The starting design is an 88-residue minibinder with four helices, modelled against a DUF5606 domain-containing protein. No laboratory measurement is involved: every structure and every effect described here is a computed prediction.

Target: MDINKILSIGGRPGLWEMKAQTRGGVLAESLIDGKKIPVNVKNNISMLGEISIYTYAEEVPLREIFQKIGEKENFGKAIDHKSSKTDLIEYFRAILPEFDEDRVYQSDIKKIIQWYNILAEKGFTTFVEAEEESTENSTEEKEKGEKTEGEETKAEKTEGEKTSKKYQ

Starting design: MDVERLAELLRRFLPLPSIARRVAEILVRVGESYGESEEEFEEVASEIQREYRRDRGSGLVIVRRKLRRAFRVFKEYVARERRRRRSQ

In silico complex, binder last:
């Protein structure tokens, strides 16, 4: 099951898997009961693989946050999303200390934890794709790396002590 | 500028039609006046994210990689449309 196909539909509980794209929307299948429904442009839909969280530095993709929670919880359930607001924030801060507390809403934190718990119950243990590029497009993380000299890119890392590598 | 056509192009990597259309609408409205510099991309991306958050009442945002691709697709689309008009 691929996190890139998982979506949330406003007004409906749980998470869904996108089974097909249609002209007006997508066909979604419930992770809870396997029911398939068509979802159109008027639904408030979010694909979990397309979402990032603001931090005080760079945005962090949601799938990476799920991976961090999974590693902390040995891919079991995290804190109950119905826990107090203070407990949820404190939990999330331990997972992503740099998250931008001015732009990330409390309701977002609750949703993220709830989504993780649904995925953990379904047995998700890999939220990031490490080496799938052998036949597909290799690493997306390098903005397409204008290949080596083209330009680019990896500089800013703290210990990217190879400072000049990026200037070329 | 044809928002529907641009939205169809964006569906290749923004599979949700409502998202592809909204991003296309914003690009058509504000993106044509911007060049291709990193600073100008950042301004367009910030506008897209601001409207995305507003429309959803949420602090969650679209992954930057997809916005950069959308901006590139838009600029190529504009360039093709300008060439088409000149050849008439």
């Amino acid at each position: 099951m691929d996190i890139n196909k998982i979506l949330s539909i406003g007004g409906r509980p749980g998470l869904w898997e996108m089974k097909a794209q249609t002209r007006g929307g997508v066909l979604a299948e419930s992770l809870i009961d396997g029911k398939k429904i068509p979802v159109n442009v008027k639904n408030n839909i979010s694909m979990l693989g397309e979402i990032s969280i603001y931090t005080y530095a760079e945005e962090v993709p949601l799938r990476e946050i799920f991976q961090k929670i999974g590693e902390k919880e040995n891919f079991g359930k995290a804190i109950d999303h119905k826990s107090s607001k203070t407990d949820l924030i404190e939990y999330f801060r331990a997972i992503l200390p740099e998250f931008d507390e001015d732009r990330v809403y409390q309701s977002d934190i609750k949703k993220i934890i709830q989504w993780y718990n649904i995925l953990a119950e379904k047995g998700f243990t890999t939220f990031v794709e490490a080496e799938e590029e052998s036949t597909e497009n290799s690493t997306e993380e390098k903005e397409k790396g204008e290949k080596t000299e083209g330009e680019e890119t990896k500089a800013e890392k703290t210990e990217g002590e190879k400072t000049s590598k990026k200037y070329q | 500028m044809d928002v529907e056509r641009l939205a169809e192009l964006l569906r290749r990597f923004l599979p949700l039609p409502s998202i592809a259309r909204r991003v296309a609408e914003i690009l058509v409205r504000v993106g044509e006046s911007y060049g291709e510099s990193e600073e100008e991309f950042e301004e367009v991306a910030s506008e897209i994210q601001r409207e995305y958050r507003r429309d959803r009442g949420s602090g969650l945002v679209i992954v930057r990689r997809k916005l950069r691709r959308a901006f590139r697709v838009f600029k190529e689309y504009v360039a093709r449309e300008r060439r088409r008009r000149r050849s008439q």

Target residues are always marked as such; all others belong to the binder. The design sits on two patches. In one, Arg11 hydrogen-bonds to target Gln21, while Pro15 through Ser18 cover a largely nonpolar surface including target Met18, Val41, Ile45 and Met47. In the other, the loop between helices 3 and 4 sets Leu60 against target Ile51 and Trp115 and pairs its backbone with target Glu50 and Ser52. Arg53 and Arg56 add contacts from helix 3, and Arg64 and Lys66 form salt bridges with target Glu59 and Glu50, respectively. Each mutant is compared with its parent, the best design so far.

Tyr52Trp/Arg53Lys/Arg56Leu/Val63Phe alters helix 3 and the following loop. Tyr52 has no steady contact, Arg53 lies against target Tyr54 and Arg103, Arg56 bonds to the target Ile45 backbone, and Val63 touches target Glu50 and Ile51. Our model estimates that the substitutions diminish binding. The binder shifts, Trp52 and Leu56 meet target Ser46, and Lys53 only grazes target Tyr54. Losing arginine's flat, hydrogen-bonding group at position 53 may contribute.

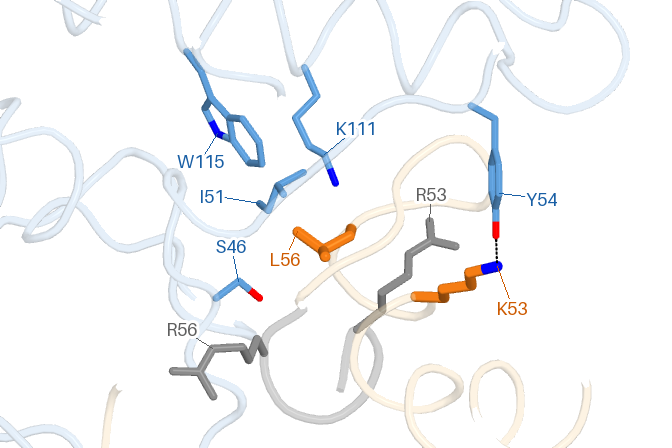
Arg56Leu and Arg53Lys near target Ser46, Tyr54 and Lys111, with the parent overlaid on the mutant's pose; old side chains are gray, new ones orange and target residues blue. Throughout, dashed lines are the polar contacts of just the one model drawn; the discussion ignores those that don't recur across predictions.

Phe13Leu/Arg53Leu/Arg65Asn/Lys66Asn replaces Arg53 on target Tyr54 and the lysine paired with target Glu50. Phe13 only brushes that glutamate, and Arg65 has no lasting partner. With these substitutions, predicted binding weakens sharply. No reliable pose emerges, so the loss of the Arg53 contacts and the salt bridge is only a plausible cause.

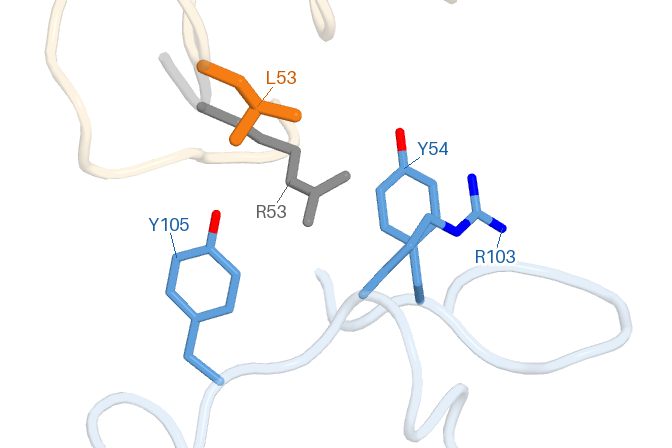
Arg53Leu, overlaid on the parent's pose, beside target Tyr54, Arg103 and Tyr105.

Leu16Phe/Gly59Ala/Leu60Ile/Val63Ser changes both patches. Leu16 rests on target Ile45 through Met47, the Gly59 backbone bonds to target Asp108, and Leu60 and Val63 both touch target Ile51. Against the target, the combination makes for a much worse predicted binder. It cannot be placed with confidence, perhaps because the loops tolerate extra bulk or altered branching poorly.

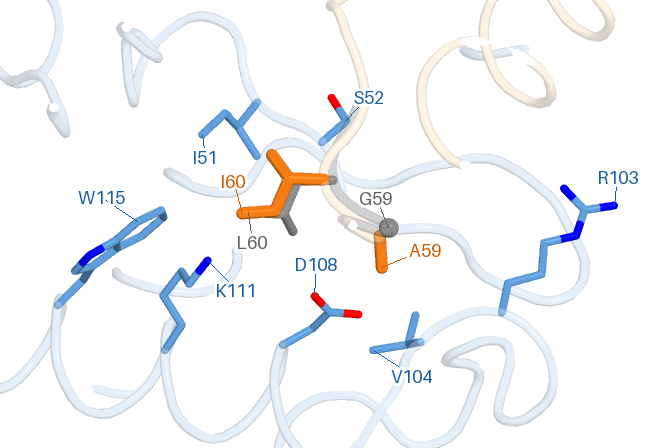
Leu60Ile and Gly59Ala among target Ile51, Asp108 and Trp115.

Val63Lys/Glu76Arg replaces the valine against target Glu50 and Ile51 and a helix 4 glutamate with no steady contact. In this mutant, modelled binding is greatly diminished. Lys63 keeps the valine's contacts and bonds to the target Gly49 backbone, but approaches target Arg63. The pose shifts, and Pro15 and Pro17 lose some packing. Charge repulsion may matter in this setting, though neither substitution is isolated.

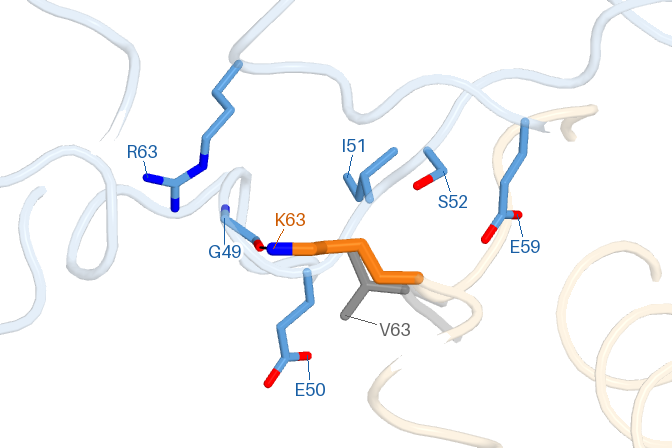
Val63Lys near target Gly49, Glu50, Ile51 and Arg63.

In Pro17Ala/Gln49Arg/Val61Leu/Lys66Ser, the original Pro17 touches target Gly24, Gly25 and Val41, Gln49 skims target Tyr54 and Glu59, Val61 lies on target Ser52 and Tyr54, and Lys66 pairs with target Glu50. Our model estimates a large loss of binding. No dependable pose results; disturbed packing and the missing salt bridge are both candidates.

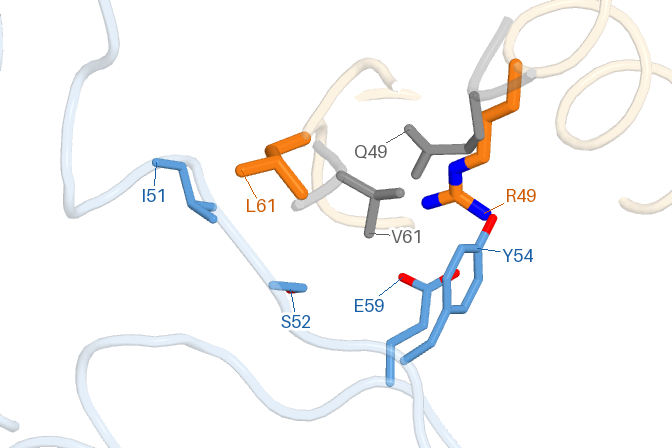
Val61Leu and Gln49Arg, overlaid on the parent's pose, near target Ser52, Tyr54 and Glu59.

Leu14Val/Ile62Lys changes two loop residues that lightly touch target Glu50, with Ile62 also near target Glu59. With this pair, computed binding weakens severely. The complex is too uncertain to inspect, and the parent's faint contacts do not explain the loss.

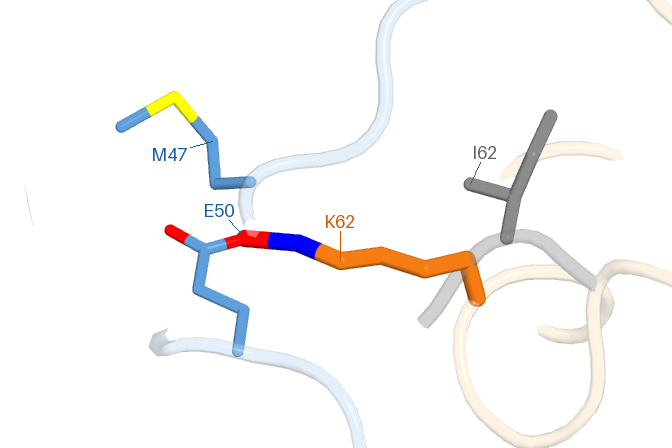
Ile62Lys with target Met47 and Glu50.

Ser46Asp/Arg53Ala/Arg56Gln/Arg65Ser removes the arginines bonded to the backbone of target Arg103 and Ile45; Ser46 and Arg65 have no steady partners. The set makes for a worse binder in the prediction. Ala53 and Gln56 scarcely reach the target, and Asp46 sits near the like charge of target Glu59. These changes probably outweigh new Gln49 hydrogen bonds in the shifted pose.

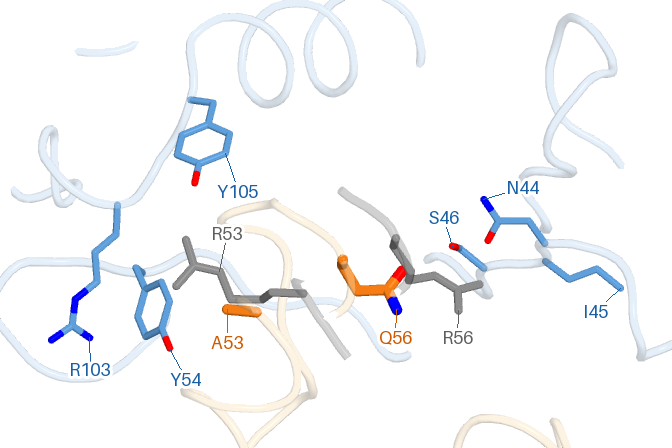
Arg53Ala and Arg56Gln near target Asn44, Ile45, Tyr54 and Arg103.

Arg11Lys/Tyr52Trp replaces the unengaged Tyr52 and the helix 1 arginine that bonds to target Gln21 and the backbone of target Thr22 and Arg23. Predicted target binding is diminished. Neither new residue holds a contact, and Pro15 loses packing as the binder moves. Lysine apparently cannot reproduce arginine's spread of hydrogen bonds.

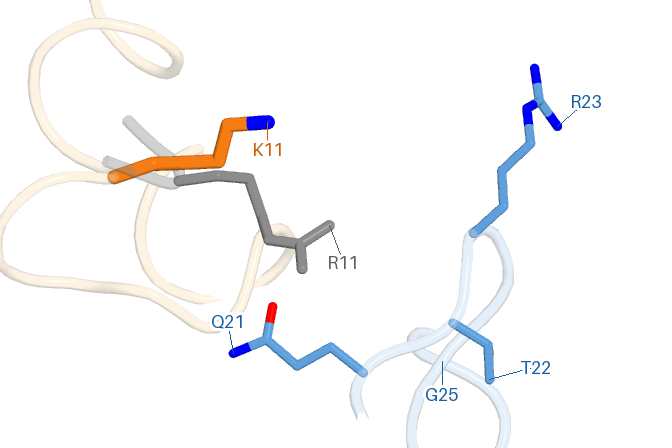
Arg11Lys beside target Gln21, Thr22 and Arg23.

Leu14Pro/Leu16Phe/Ser18Tyr/Leu60Tyr puts proline near target Glu50 and aromatic rings where Leu16 meets target Met47, Ser18 meets target Val41 and Leu60 meets target Trp115. Our model estimates that this greatly diminishes binding. No clear pose is found. The rings may crowd these sites, or proline may distort its loop.

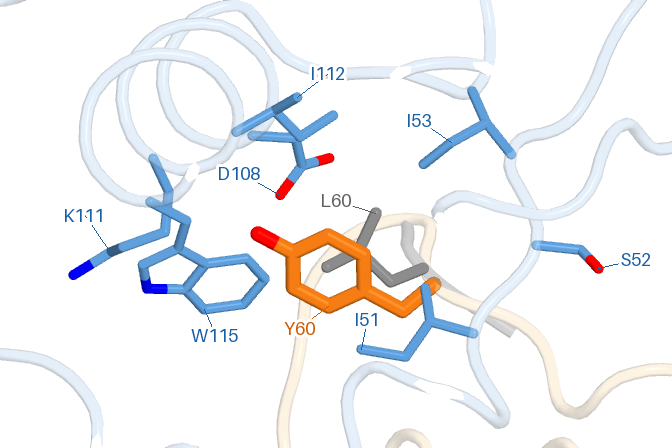
Leu60Tyr among target Ile51, Ile53, Asp108 and Trp115.

Tyr52Phe/Arg56Glu/Ser58Ala/Arg65Tyr changes two residues without steady contacts, along with Arg56 and Ser58, which hydrogen-bond to target Ile45 and Asp108. With these substitutions, expected binding falls steeply. The placement is unreliable, but neither glutamate nor alanine can donate the original side-chain hydrogen bonds, a likely cost.

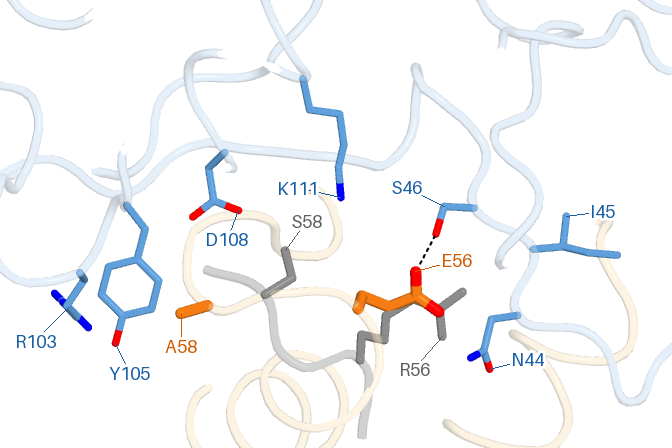
Arg56Glu and Ser58Ala near target Ile45, Ser46 and Asp108.

Pro17Arg/Val63Ser replaces the helix 2 proline resting on target Gly24, Gly25 and Val41, and the valine on target Glu50 and Ile51. Against the target, the pair makes for a better predicted binder, which becomes the parent. Arg17 bonds through its backbone to target Gln21 and also reaches the target Thr22 backbone, while Ser63 keeps the backbone pairing with target Glu50. Gln49 gains hydrogen bonds to target Tyr54 and Glu59, and Tyr52 to target Ser46. These polar contacts may more than repay the lost packing and the lost bond from Arg11 to target Gln21.

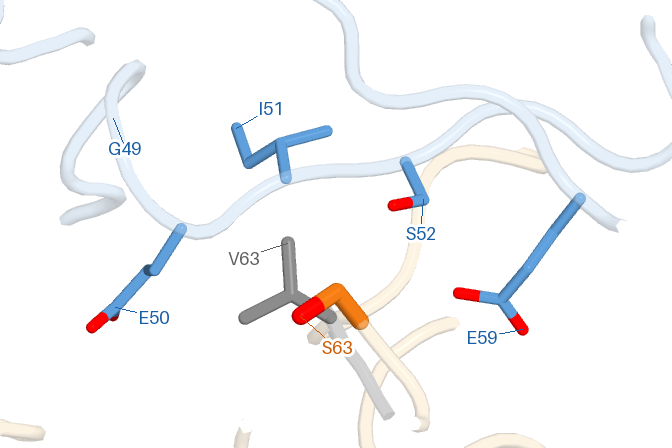
Val63Ser beside target Gly49, Glu50 and Ile51.

Pro15Thr/Leu60Met alters both loops. In the new parent, Pro15 contacts target Gln21 and Met47, and Leu60 sits among target Ile51, Ile53, Asp108 and Trp115. Modelled binding is essentially preserved, and the parent is retained. Thr15 adds hydrogen bonds to target Glu50 and Met60 extends to target Ile112, so added contacts need not bring a predicted gain.

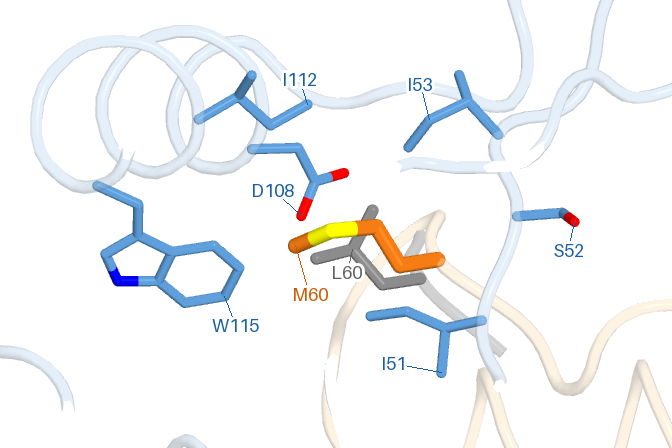
Leu60Met among target Ile51, Ile53, Ile112 and Trp115.

Gln49Arg/Tyr52Asn replaces the helix 3 residues now bonded to target Tyr54, Glu59 and Ser46. Our model estimates that binding drops greatly. No trustworthy pose remains. Asparagine may be too short to stand in for tyrosine, or arginine may fit poorly at position 49.

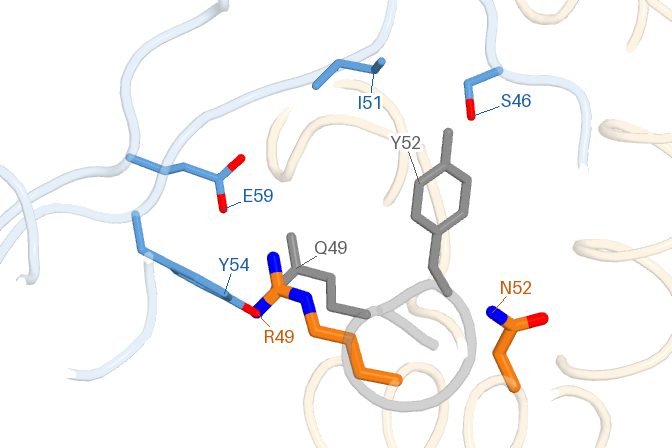
Gln49Arg and Tyr52Asn, overlaid on the parent's pose, near target Ser46, Tyr54 and Glu59.

Leu9Arg/Pro15Thr/Ser63Lys/Glu76Arg changes Pro15, on target Gln21 and Met47, and Ser63, paired with target Glu50; Leu9 and Glu76 lack steady contacts. With these substitutions, predicted binding improves, and the mutant becomes the parent. Thr15 bonds to target Glu50 through both backbone and hydroxyl. Lys63 bonds to the target Gly49 backbone and lies along target Glu50, Ile51 and Pro61, despite nearby target Arg63. The pose shifts and Gln49 loses its hydrogen bonds, while Arg9 and Arg76 remain unengaged. Gripping target Glu50 from both loops may explain the gain. Context evidently matters, since Lys63 with Arg76 fares badly in the starting design.

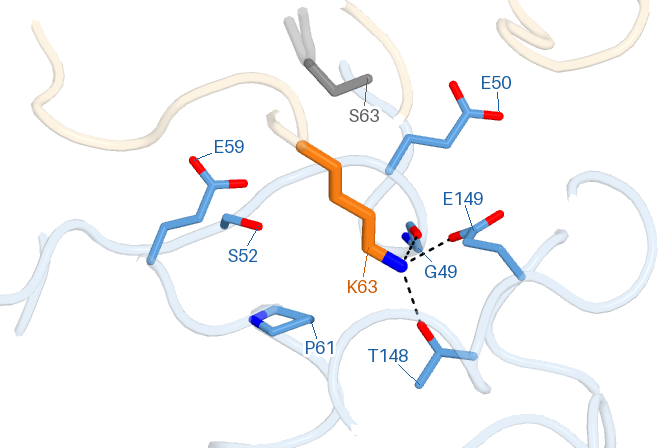
Ser63Lys near target Gly49, Glu50 and Pro61.

Leu14Pro/Arg53Phe/Lys63Glu/Lys66Leu replaces Arg53, on target Tyr54 and Arg103, and three residues around target Glu50, of which Leu14 only grazes it. Computed binding is strongly diminished. Glu63 forms a salt bridge with target Arg63, but the binder shifts, Phe53 holds no contact, and Thr15 loses its backbone bonds and packing. Those losses probably outweigh the new charge pair.

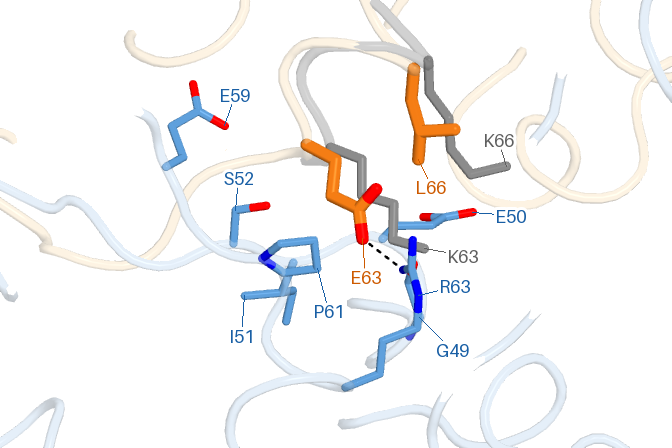
Lys63Glu and Lys66Leu near target Glu50, Pro61 and Arg63, with the parent overlaid on the mutant's pose.

Leu16Thr/Arg76Leu changes the leucine covering target Ile45, Ser46 and Met47, and an arginine with no steady partner. The pair makes for a far worse predicted binder. Its position cannot be established, but the likelier cause is that small, polar threonine covers this nonpolar patch poorly.

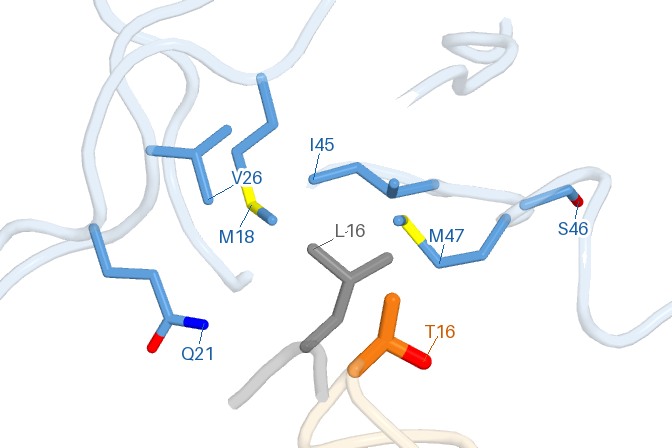
Leu16Thr near target Ile45, Ser46 and Met47.

Thr15Tyr/Ser18Tyr/Arg53Trp/Arg69His enlarges the residues touching target Glu50, Val41 and Tyr54, respectively, and changes the unengaged Arg69. Our model estimates much weaker binding. Without a credible pose, crowding by the rings and loss of the Thr15 and Arg53 side-chain hydrogen bonds remain conjectures.

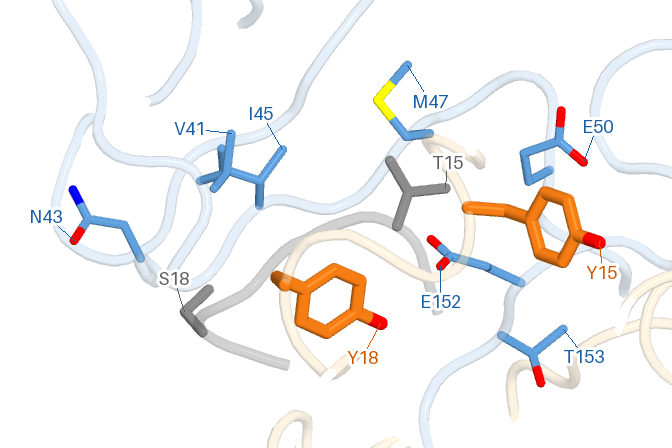
Thr15Tyr and Ser18Tyr near target Val41, Met47 and Glu50.

Gln49Asn/Leu60Met shortens a residue that now only brushes target Tyr54 and replaces the leucine against target Ile51, Ile53 and Trp115. With this pair, predicted binding holds about steady, and the parent stays. The pose shifts, Asn49 remains marginal, and Met60 again reaches target Ile112. Flexible methionine seems to suit the pocket about as well as leucine.

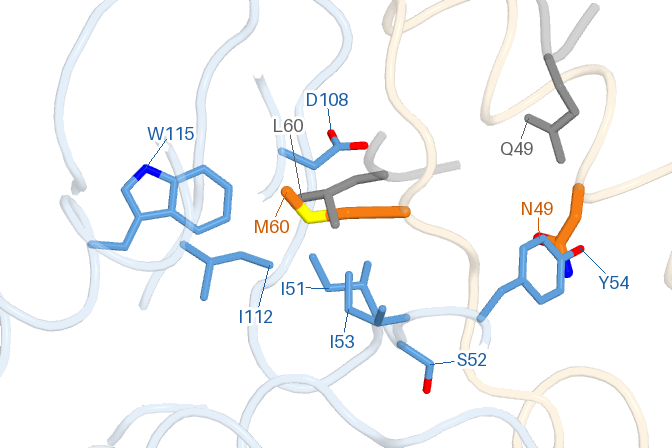
Leu60Met and Gln49Asn near target Ile51, Tyr54, Ile112 and Trp115.

The best design overall is Leu9Arg/Pro15Thr/Pro17Arg/Val63Lys/Glu76Arg relative to the start. It is predicted to bind better than the starting design, with a confidently modelled interface.

Final design: MDVERLAERLRRFLTLRSIARRVAEILVRVGESYGESEEEFEEVASEIQREYRRDRGSGLVIKRRKLRRAFRVFKRYVARERRRRRSQ

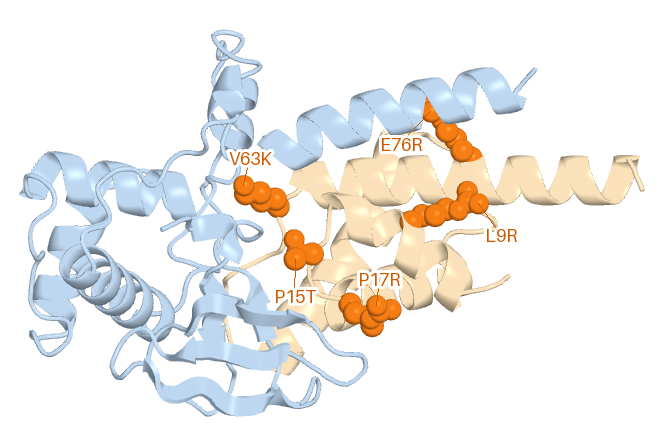
The final complex, with the target pale blue, the binder pale orange and side chains that differ from the start as orange spheres.

The predictions favor a binder that combines aliphatic packing with hydrogen bonds from two loops, although no substitution is tested alone. Leucine is favored at position 16, over target Ile45 and Met47, and leucine or methionine at 60, against target Ile51, Ile53 and Trp115. Ser58 and Gly59 hold target Asp108, while the backbones of positions 61 and 63 pair with target Ser52 and Glu50. Arginines at 53 and 56 bond to the target backbone, and every mutant replacing either has weaker predicted binding. The predicted gains come with polar residues around these anchors: Arg17 together with Ser63, then Thr15 with Lys63, accompanied by Arg9 and Arg76.

The predictions disfavor combinations that put aromatic rings at 15, 16, 18, 53 or 60, make position 16 small and polar, place arginine at 49, or replace Leu14 or Lys66. They also caution against choosing position 63 by charge alone, since its effect appears to depend on how the rest of the binder sits.